# Designing a nanobody against a bacterial PIN domain

The target was a bacterial PIN domain-containing protein.

Target sequence: MISVLDASALLAYLHQEPGWEAVRKAVGGGYVGAVNWSEVAQKTAHRGLDVGQVRGLLEEVGLSIVPFTSEQAETTALLWEKTRNNGLSLADRSCLALAIVRNATVFTTDRVWAELDLGLDIRVVR

Starting nanobody, numbered sequentially along the chain: QVQLVESGGGLVQVGGSLRLSCVVSGSVRAFLSMGWYRQAPGKRREMVADITFFLDTKYAGSVKGRFTISRDNAKKTSYLQMNNVKPEDTGVYYCRLTNLGEYWGQGTQVTVSS

The predicted pose of the binder on its target:
């Protein structure tokens, strides 16, 4: 329905790693938060590739890059207590916060996210 | 409004080299993957090589070590460098690209002669 993708899912899609086909189905009309986009952009720049071209690819296939708002920042902070023993970064929690605000299904490659009790539909792609 | 134009096909001697190019034009700005497929008379079209936007490559076993795929994302172009060609490399070579959908070129003939 409404999909939110973390950086790992988008990188699997861009690399065509195992599970990328499931991401392909979710990317059209899907969302990525600006924090998680920054992670993808960093990996792109590190490889010497053009960040604008990766953005162009993702937008052309229907992905929307959305801002990290103050409401999301507050939700991100409140997620720390529920996630502190799972090793989730600030960026991971910002992705989950976006999904909470949007009542979205989350796509990730990180199996640890499936263990979270957050009331979210979290789909681990392989 | 997306067009794939292959070039570089033709006649090549066994053991020789040939470079195929595929230029993408039209409204598509970027591509998830670009690839090359080939079809010999009476056979199915088969994958030869594929390259992702991040330059990850895959090859058919029959061409590993002899063929190299590359792409120039700025020029919307993929290349297939064919070295040490063999008679079984004869066929029509098709460029393929993927983003929202799947797009194919018209094909370019490669004929390996002794």
């Amino acid at each position: 329905m409404i999909s939110v993708l973390d950086a790992s899912a988008l990188l699997a899609y861009l690399h065509q790693e195992p599970g990328w086909e499931a991401v392909r189905k979710a990317v059209g009309g899907g969302y990525v938060g600006a924090v998680n986009w920054s992670e993808v952009a960093q990996k792109t720049a590190h490889r010497g590739l053009d960040v604008g071209q990766v953005r162009g690819l993702l937008e052309e296939v229907g992905l929307s890059i959305v801002p990290f708002t103050s409401e999301q920042a507050e939700t991100t902070a409140l997620l720390w207590e529920k996630t502190r023993n799972n090793g989730l970064s600030l960026a991971d929690r910002s992705c989950l916060a976006l999904a909470i605000v949007r009542n979205a299904t989350v796509f990730t490659t990180d199996r640890v996210w499936a263990e979270l009790d957050l009331g979210l539909d979290i789909r681990v792609v392989r | 409004q997306v067009q794939l134009v292959e070039s570089g096909g033709g006649l090549v001697q066994v053991g020789g080299s040939l470079r195929l190019s595929c230029v993408v034009s039209g409204s598509v700005r970027a591509f998830l993957s670009m690839g090359w497929y080939r079809q010999a008379p009476g056979k199915r079209r088969e994958m030869v090589a594929d390259i992702t936007f991040f330059l990850d490559t895959k090859y058919a076993g029959s061409v590993k070590g002899r063929f190299t795929i590359s792409r120039d994302n700025a020029k919307k172009t993929s290349y297939l460098q064919m070295n040490n060609v063999k008679p079984e490399d004869t066929g029509v070579y098709y460029c393929r690209l993927t983003n929202l959908g799947e797009y194919w070129g018209q094909g370019t003939q490669v004929t390996v002669s002794s």

Every structure described here, and every rise, fall or lack of change in binding, is a computational estimate rather than a measurement.

## CDR1 and CDR3 near the target's Glu60

In the first step, the S27F mutation was predicted to leave affinity for the target about where it was. Ser27, in the binder's CDR1, only grazed the target's Glu60, and the much larger phenylalanine did the same. A salt bridge appeared between the binder's Arg29 and the target's Glu59, but brought no clear benefit. The starting design remained the parent sequence, the one on which the next mutation was made.

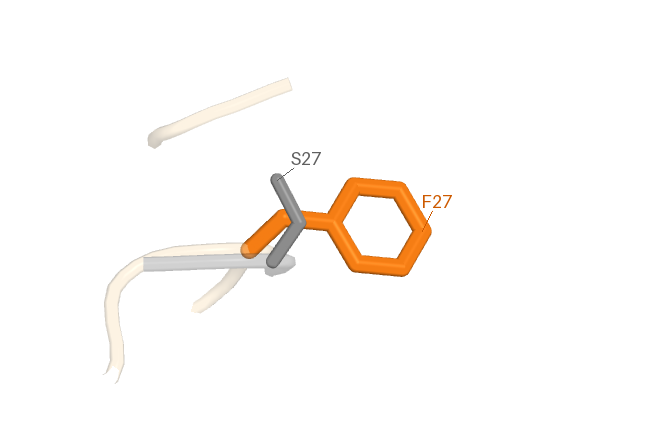
The S27F site, with no target residue near enough to draw; in all close-ups the old side chain is gray, the new one orange and any target residues blue. Here and below, any dashes link polar atoms that lie close in one sampled model; some don't hold up in repeat predictions, and the text doesn't count them.

For N99H, in CDR3, the computed verdict was improved binding. Asn99 had brushed the target's Tyr13, Arg24, Leu57, Glu60 and Val61 without settling against any of them, whereas His99 packed against Glu60. A histidine ring offers both a flat surface and a hydrogen-bond donor, which may suit an acidic neighbor. His99 became part of the parent sequence.

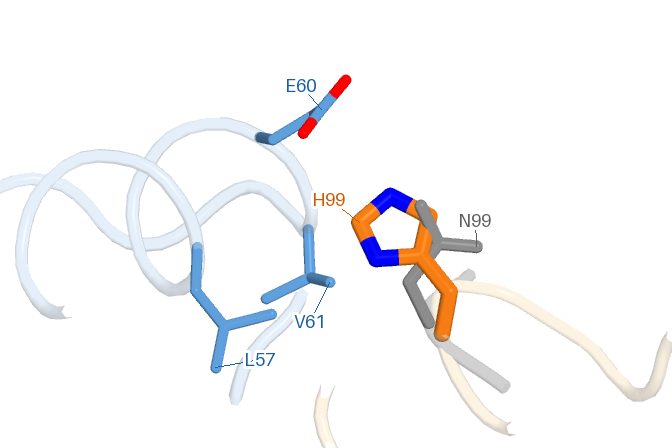
N99H with the target's Leu57, Glu60 and Val61.

## CDR1 and CDR2 around the target's Gln16

Next came L32V, and predicted affinity worsened. Leu32, in CDR1, rested against the target's Tyr13, Leu14, Gln16 and Trp20, a largely hydrophobic patch. Valine kept Tyr13 and Gln16 and picked up Leu57, but lost Leu14 and Trp20. It is one carbon shorter and branches close to the backbone, so it probably could not fill the same space. Leucine stayed.

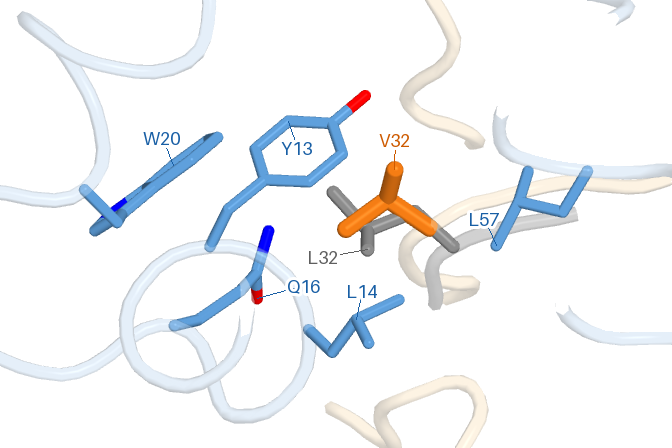
L32V among the target's Tyr13, Leu14, Gln16, Trp20 and Leu57.

The modelled consequence of T52V was weaker binding. Thr52, in CDR2, lay against the target's Gln16, and valine touched both Gln16 and His15, so the contacts alone did not explain the decline. The two side chains have nearly the same shape, but valine has a methyl in place of the hydroxyl, which may be less welcome beside polar residues. The mutation was not kept.

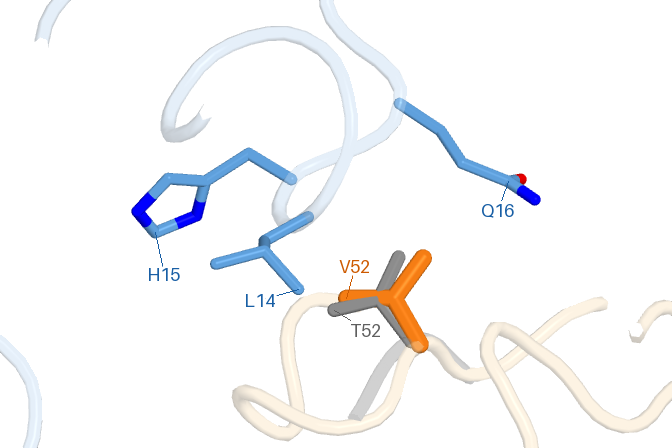
T52V beside the target's Leu14, His15 and Gln16.

The S33R variant was predicted to bind the target far worse and was dropped. Ser33, in CDR1, formed a hydrogen bond with the target's Gln16. Arginine made a hydrogen bond to the same residue and packed against it too, so no lost contact accounted for the result. One possibility is that a long, charged side chain was costly to accommodate where a small, neutral one had sufficed.

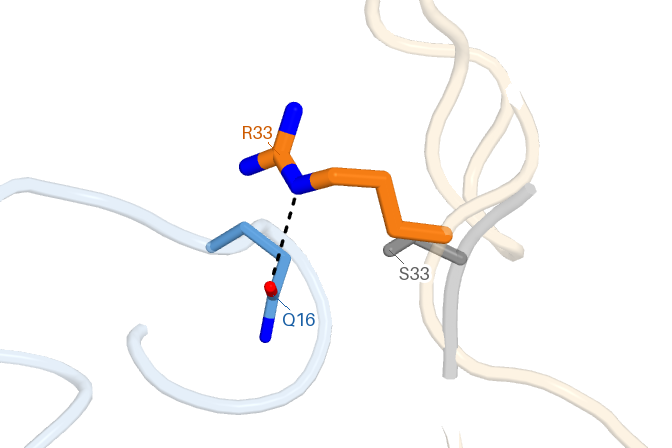
S33R next to the target's Gln16.

## The nonpolar side chains of CDR1 and CDR2

The model estimated that F53D greatly diminished binding. The binder's Phe53, in CDR2, had packed against Gln53 and Val54 in a target helix. With aspartate there, the complex could not be modelled reliably, leaving no new contacts to compare. Replacing a broad nonpolar ring with a short, charged group probably removed useful packing, and burying that charge would also be costly. The parent sequence kept Phe53.

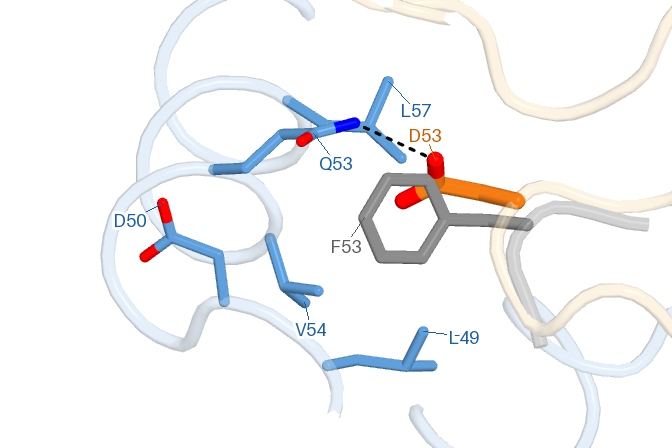
F53D with the target's Leu49, Asp50, Gln53, Val54 and Leu57.

The L32F mutation severely compromised predicted affinity. Leucine had fitted against the target's Tyr13, Leu14, Gln16 and Trp20, but the phenylalanine variant yielded no trustworthy binding arrangement. Both residues are hydrophobic, so the likelier problem was a ring too bulky or rigid for the space. With valine also having fared worse, this CDR1 position seemed sensitive to size in both directions. Leucine was retained.

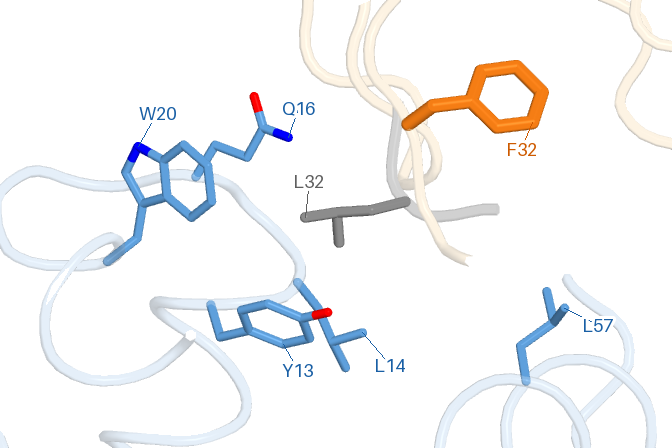
L32F among the target's Tyr13, Leu14, Gln16, Trp20 and Leu57.

For F54N, the computed verdict was much worse binding. The binder's Phe54, in CDR2, nestled among the target's Leu11, Leu14, His15, Thr44, Arg47 and Leu49, and made a backbone hydrogen bond with Arg47. The model could not place the asparagine variant on the target with confidence. A small polar amide is a poor substitute for a ring surrounded by leucines, which suggests that Phe54 served as an anchor. The mutation was discarded.

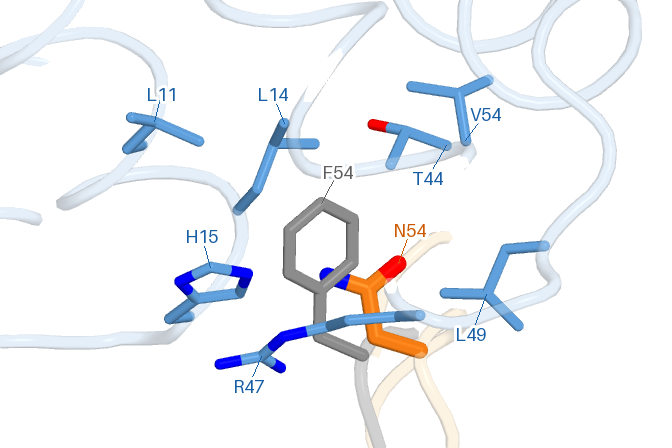
F54N with the target's Leu11, Leu14, His15, Thr44, Arg47, Leu49 and Val54.

The next step tried V28I, and predicted affinity held steady. Val28, in CDR1, had only a glancing contact with the target's Glu60, and so did isoleucine. The extra carbon apparently found nothing useful to pack against, and the parent sequence was unchanged.

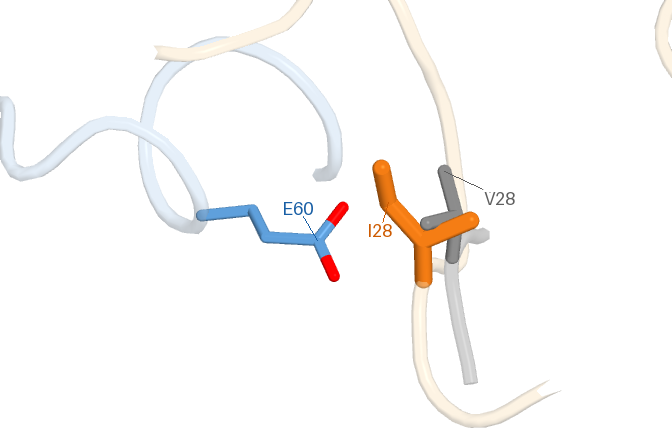
V28I near the target's Glu60.

The modelled consequence of V28A was essentially preserved binding. Alanine skimmed the target's Glu60 just as valine had. Elsewhere, a backbone hydrogen bond between the binder's Leu100 and the target's Arg24 disappeared without an evident penalty. Since neither enlarging nor trimming it mattered, the side chain at position 28 seemed to contribute little. Valine stayed.

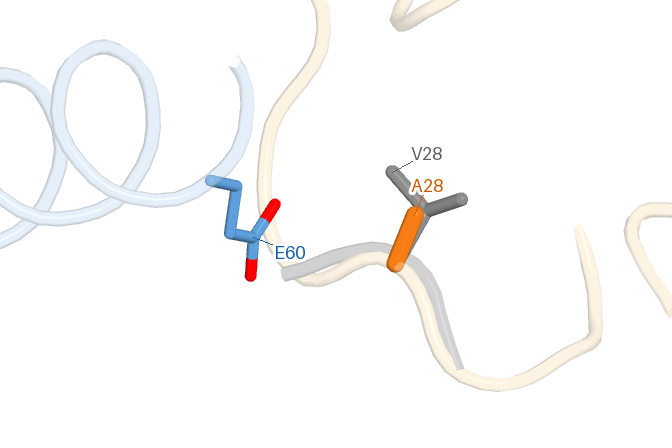
V28A near the target's Glu60.

The L32P variant was expected to bind the target worse and was set aside. Proline touched the target's Tyr13 and Leu57 but gave up leucine's contacts with Leu14, Gln16 and Trp20. Its ring folds back onto the backbone, which shortens its reach and might also constrain CDR1. Like the valine and phenylalanine results, this suggested that the patch favored leucine's particular length and shape.

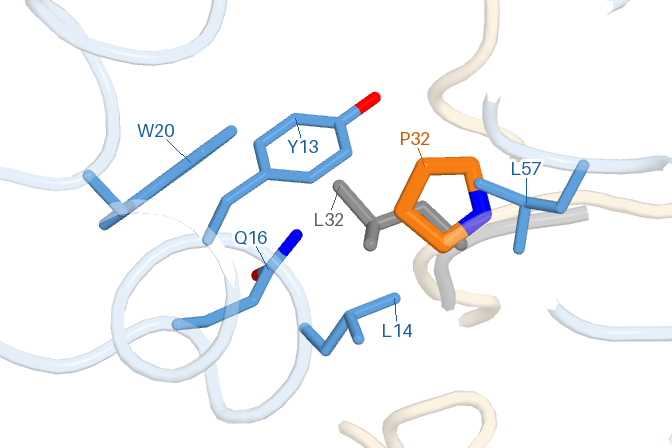
L32P among the target's Tyr13, Leu14, Gln16, Trp20 and Leu57.

## CDR3 and the acidic residues of CDR2

The model estimated that L100S boosted binding. Leu100, in CDR3, had packed against the target's Val61 and made a backbone hydrogen bond with Arg24, while serine touched both only lightly. Over in CDR1, the binder's Ala30 gained packing against the target's Gln53. The local contacts did not explain the improvement, though a smaller side chain may have let the nanobody settle a little differently. Ser100 joined His99 in the parent sequence.

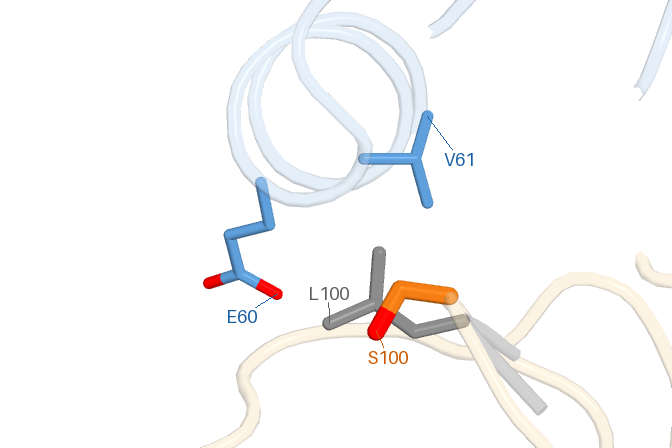
L100S with the target's Glu60 and Val61.

The D56W mutation sharply reduced predicted affinity. Asp56, in CDR2, both packed against the target's His15 and formed a hydrogen bond with it. Tryptophan kept the packing but lost the hydrogen bond. A carboxylate is a natural partner for histidine, and the large indole could not accept a hydrogen bond in the same way. The lost bond, the lost charge and the added bulk may all have contributed. Aspartate was kept.

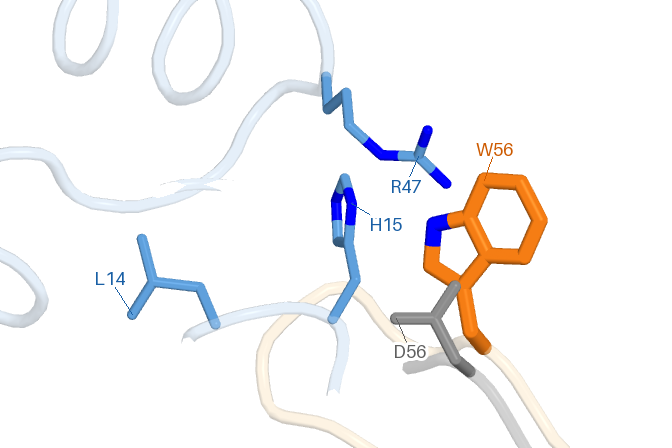
D56W beside the target's Leu14, His15 and Arg47.

For T98V, the computed verdict was improved binding. At this CDR3 position, threonine and valine alike made only slight contact with the target's Arg24, and the differences lay elsewhere. The binder's Ser100 gained a backbone hydrogen bond with Arg24, while its Glu102 lost a salt bridge to that residue and its Ala30 lost packing against the target's Leu57. These mixed changes offered no clear explanation, although swapping a hydroxyl for a methyl may have helped indirectly by adjusting the loop. Val98 was carried into the parent sequence.

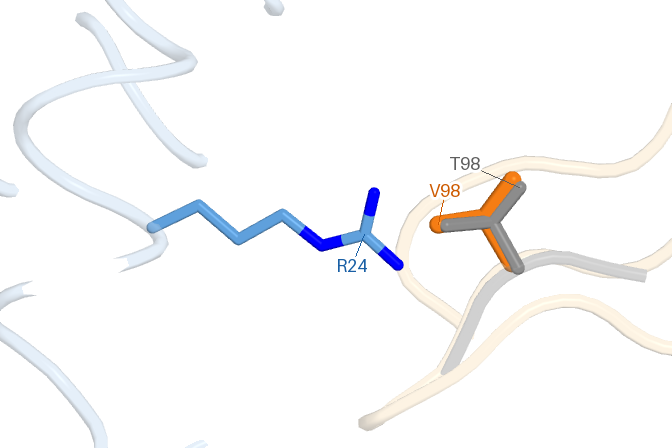
T98V near the target's Arg24.

Then came D50G, and predicted affinity declined. The binder's Asp50, in CDR2, had only just reached the target's Gln16, and glycine made no consistent contact with the target. The binder's Phe54 gained packing against the target's Leu11, but its Arg29 and framework residue Asn73 both lost backbone hydrogen bonds with the target's Gln53. Asp50 may therefore have helped hold the binding surface in shape, a role that flexible glycine would fill poorly. The mutation was not adopted.

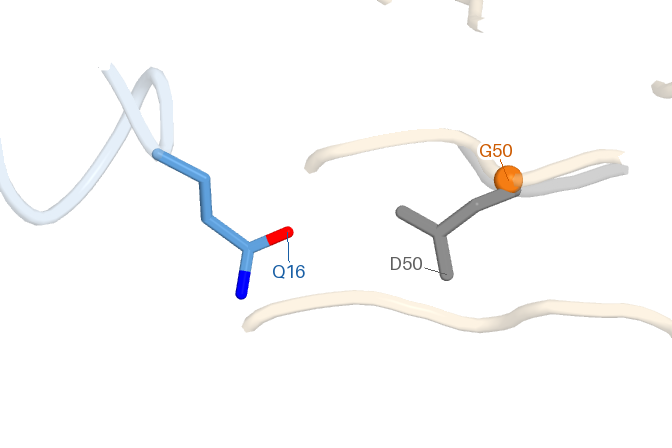
D50G near the target's Gln16.

The modelled consequence of E102D was little change in binding. Glu102, in CDR3, had been in marginal contact with the target's Arg24, and the shorter aspartate formed a salt bridge with it. At the same time, the binder's Ser100 lost its backbone hydrogen bond with Arg24. One interaction may simply have offset the other, and the parent sequence kept Glu102.

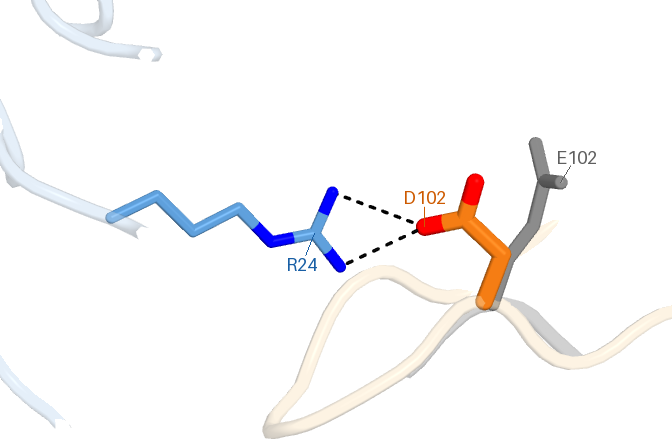
E102D near the target's Arg24.

## The interface as a whole

The best design combined T98V, N99H and L100S, all in CDR3. It was predicted to bind far better than the starting nanobody, and its interface was modelled with confidence.

Final sequence: QVQLVESGGGLVQVGGSLRLSCVVSGSVRAFLSMGWYRQAPGKRREMVADITFFLDTKYAGSVKGRFTISRDNAKKTSYLQMNNVKPEDTGVYYCRLVHSGEYWGQGTQVTVSS

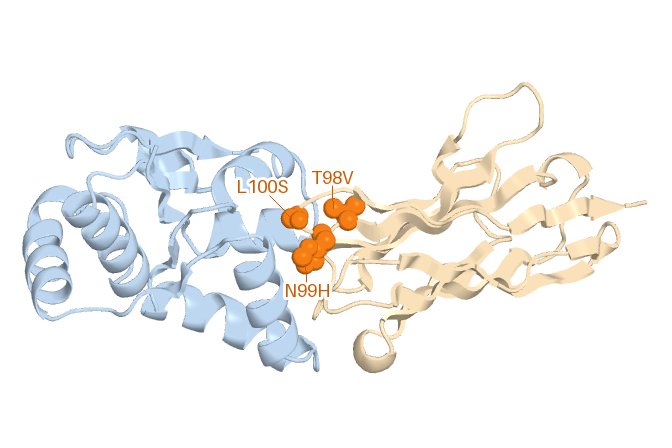
The final complex, with the target in pale blue, the binder in pale orange and the side chains that differ from the start as orange spheres.

The predictions favored a hydrophobic core of three binder residues. Leu32 covered the target's Tyr13, Leu14, Gln16 and Trp20, and smaller or larger replacements fared worse. Phe53 lay against the target's Leu49, Gln53 and Val54, while Phe54 sat among its Leu14, His15, Thr44, Arg47 and Leu49. Both positions did far better with an aromatic ring than with the small polar or charged residue tried.

Around that core, the model preferred compact polar side chains on the binder: Ser33 hydrogen-bonded to the target's Gln16, Asp56 hydrogen-bonded to its His15, and Thr52 packed against both. The binder's Asp50 seemed worth keeping despite little direct contact. Its Arg29 and Asn73 made backbone hydrogen bonds with the target's Gln53, and Arg29 also with Glu60, though neither position was varied.

In CDR3, the predictions favored valine at 98, histidine at 99 and a small serine at 100. In the final model, His99 hydrogen-bonded to the target's Glu60, Ser100 made a backbone hydrogen bond with its Arg24, and both packed against its Val61. Binder positions 27, 28 and 102 tolerated the substitutions tried without gaining from them. By these estimates, a binder for this target should avoid resizing Leu32, making either CDR2 phenylalanine polar, putting bulky residues at 33 or 56, or stripping the polar groups from 50 and 52.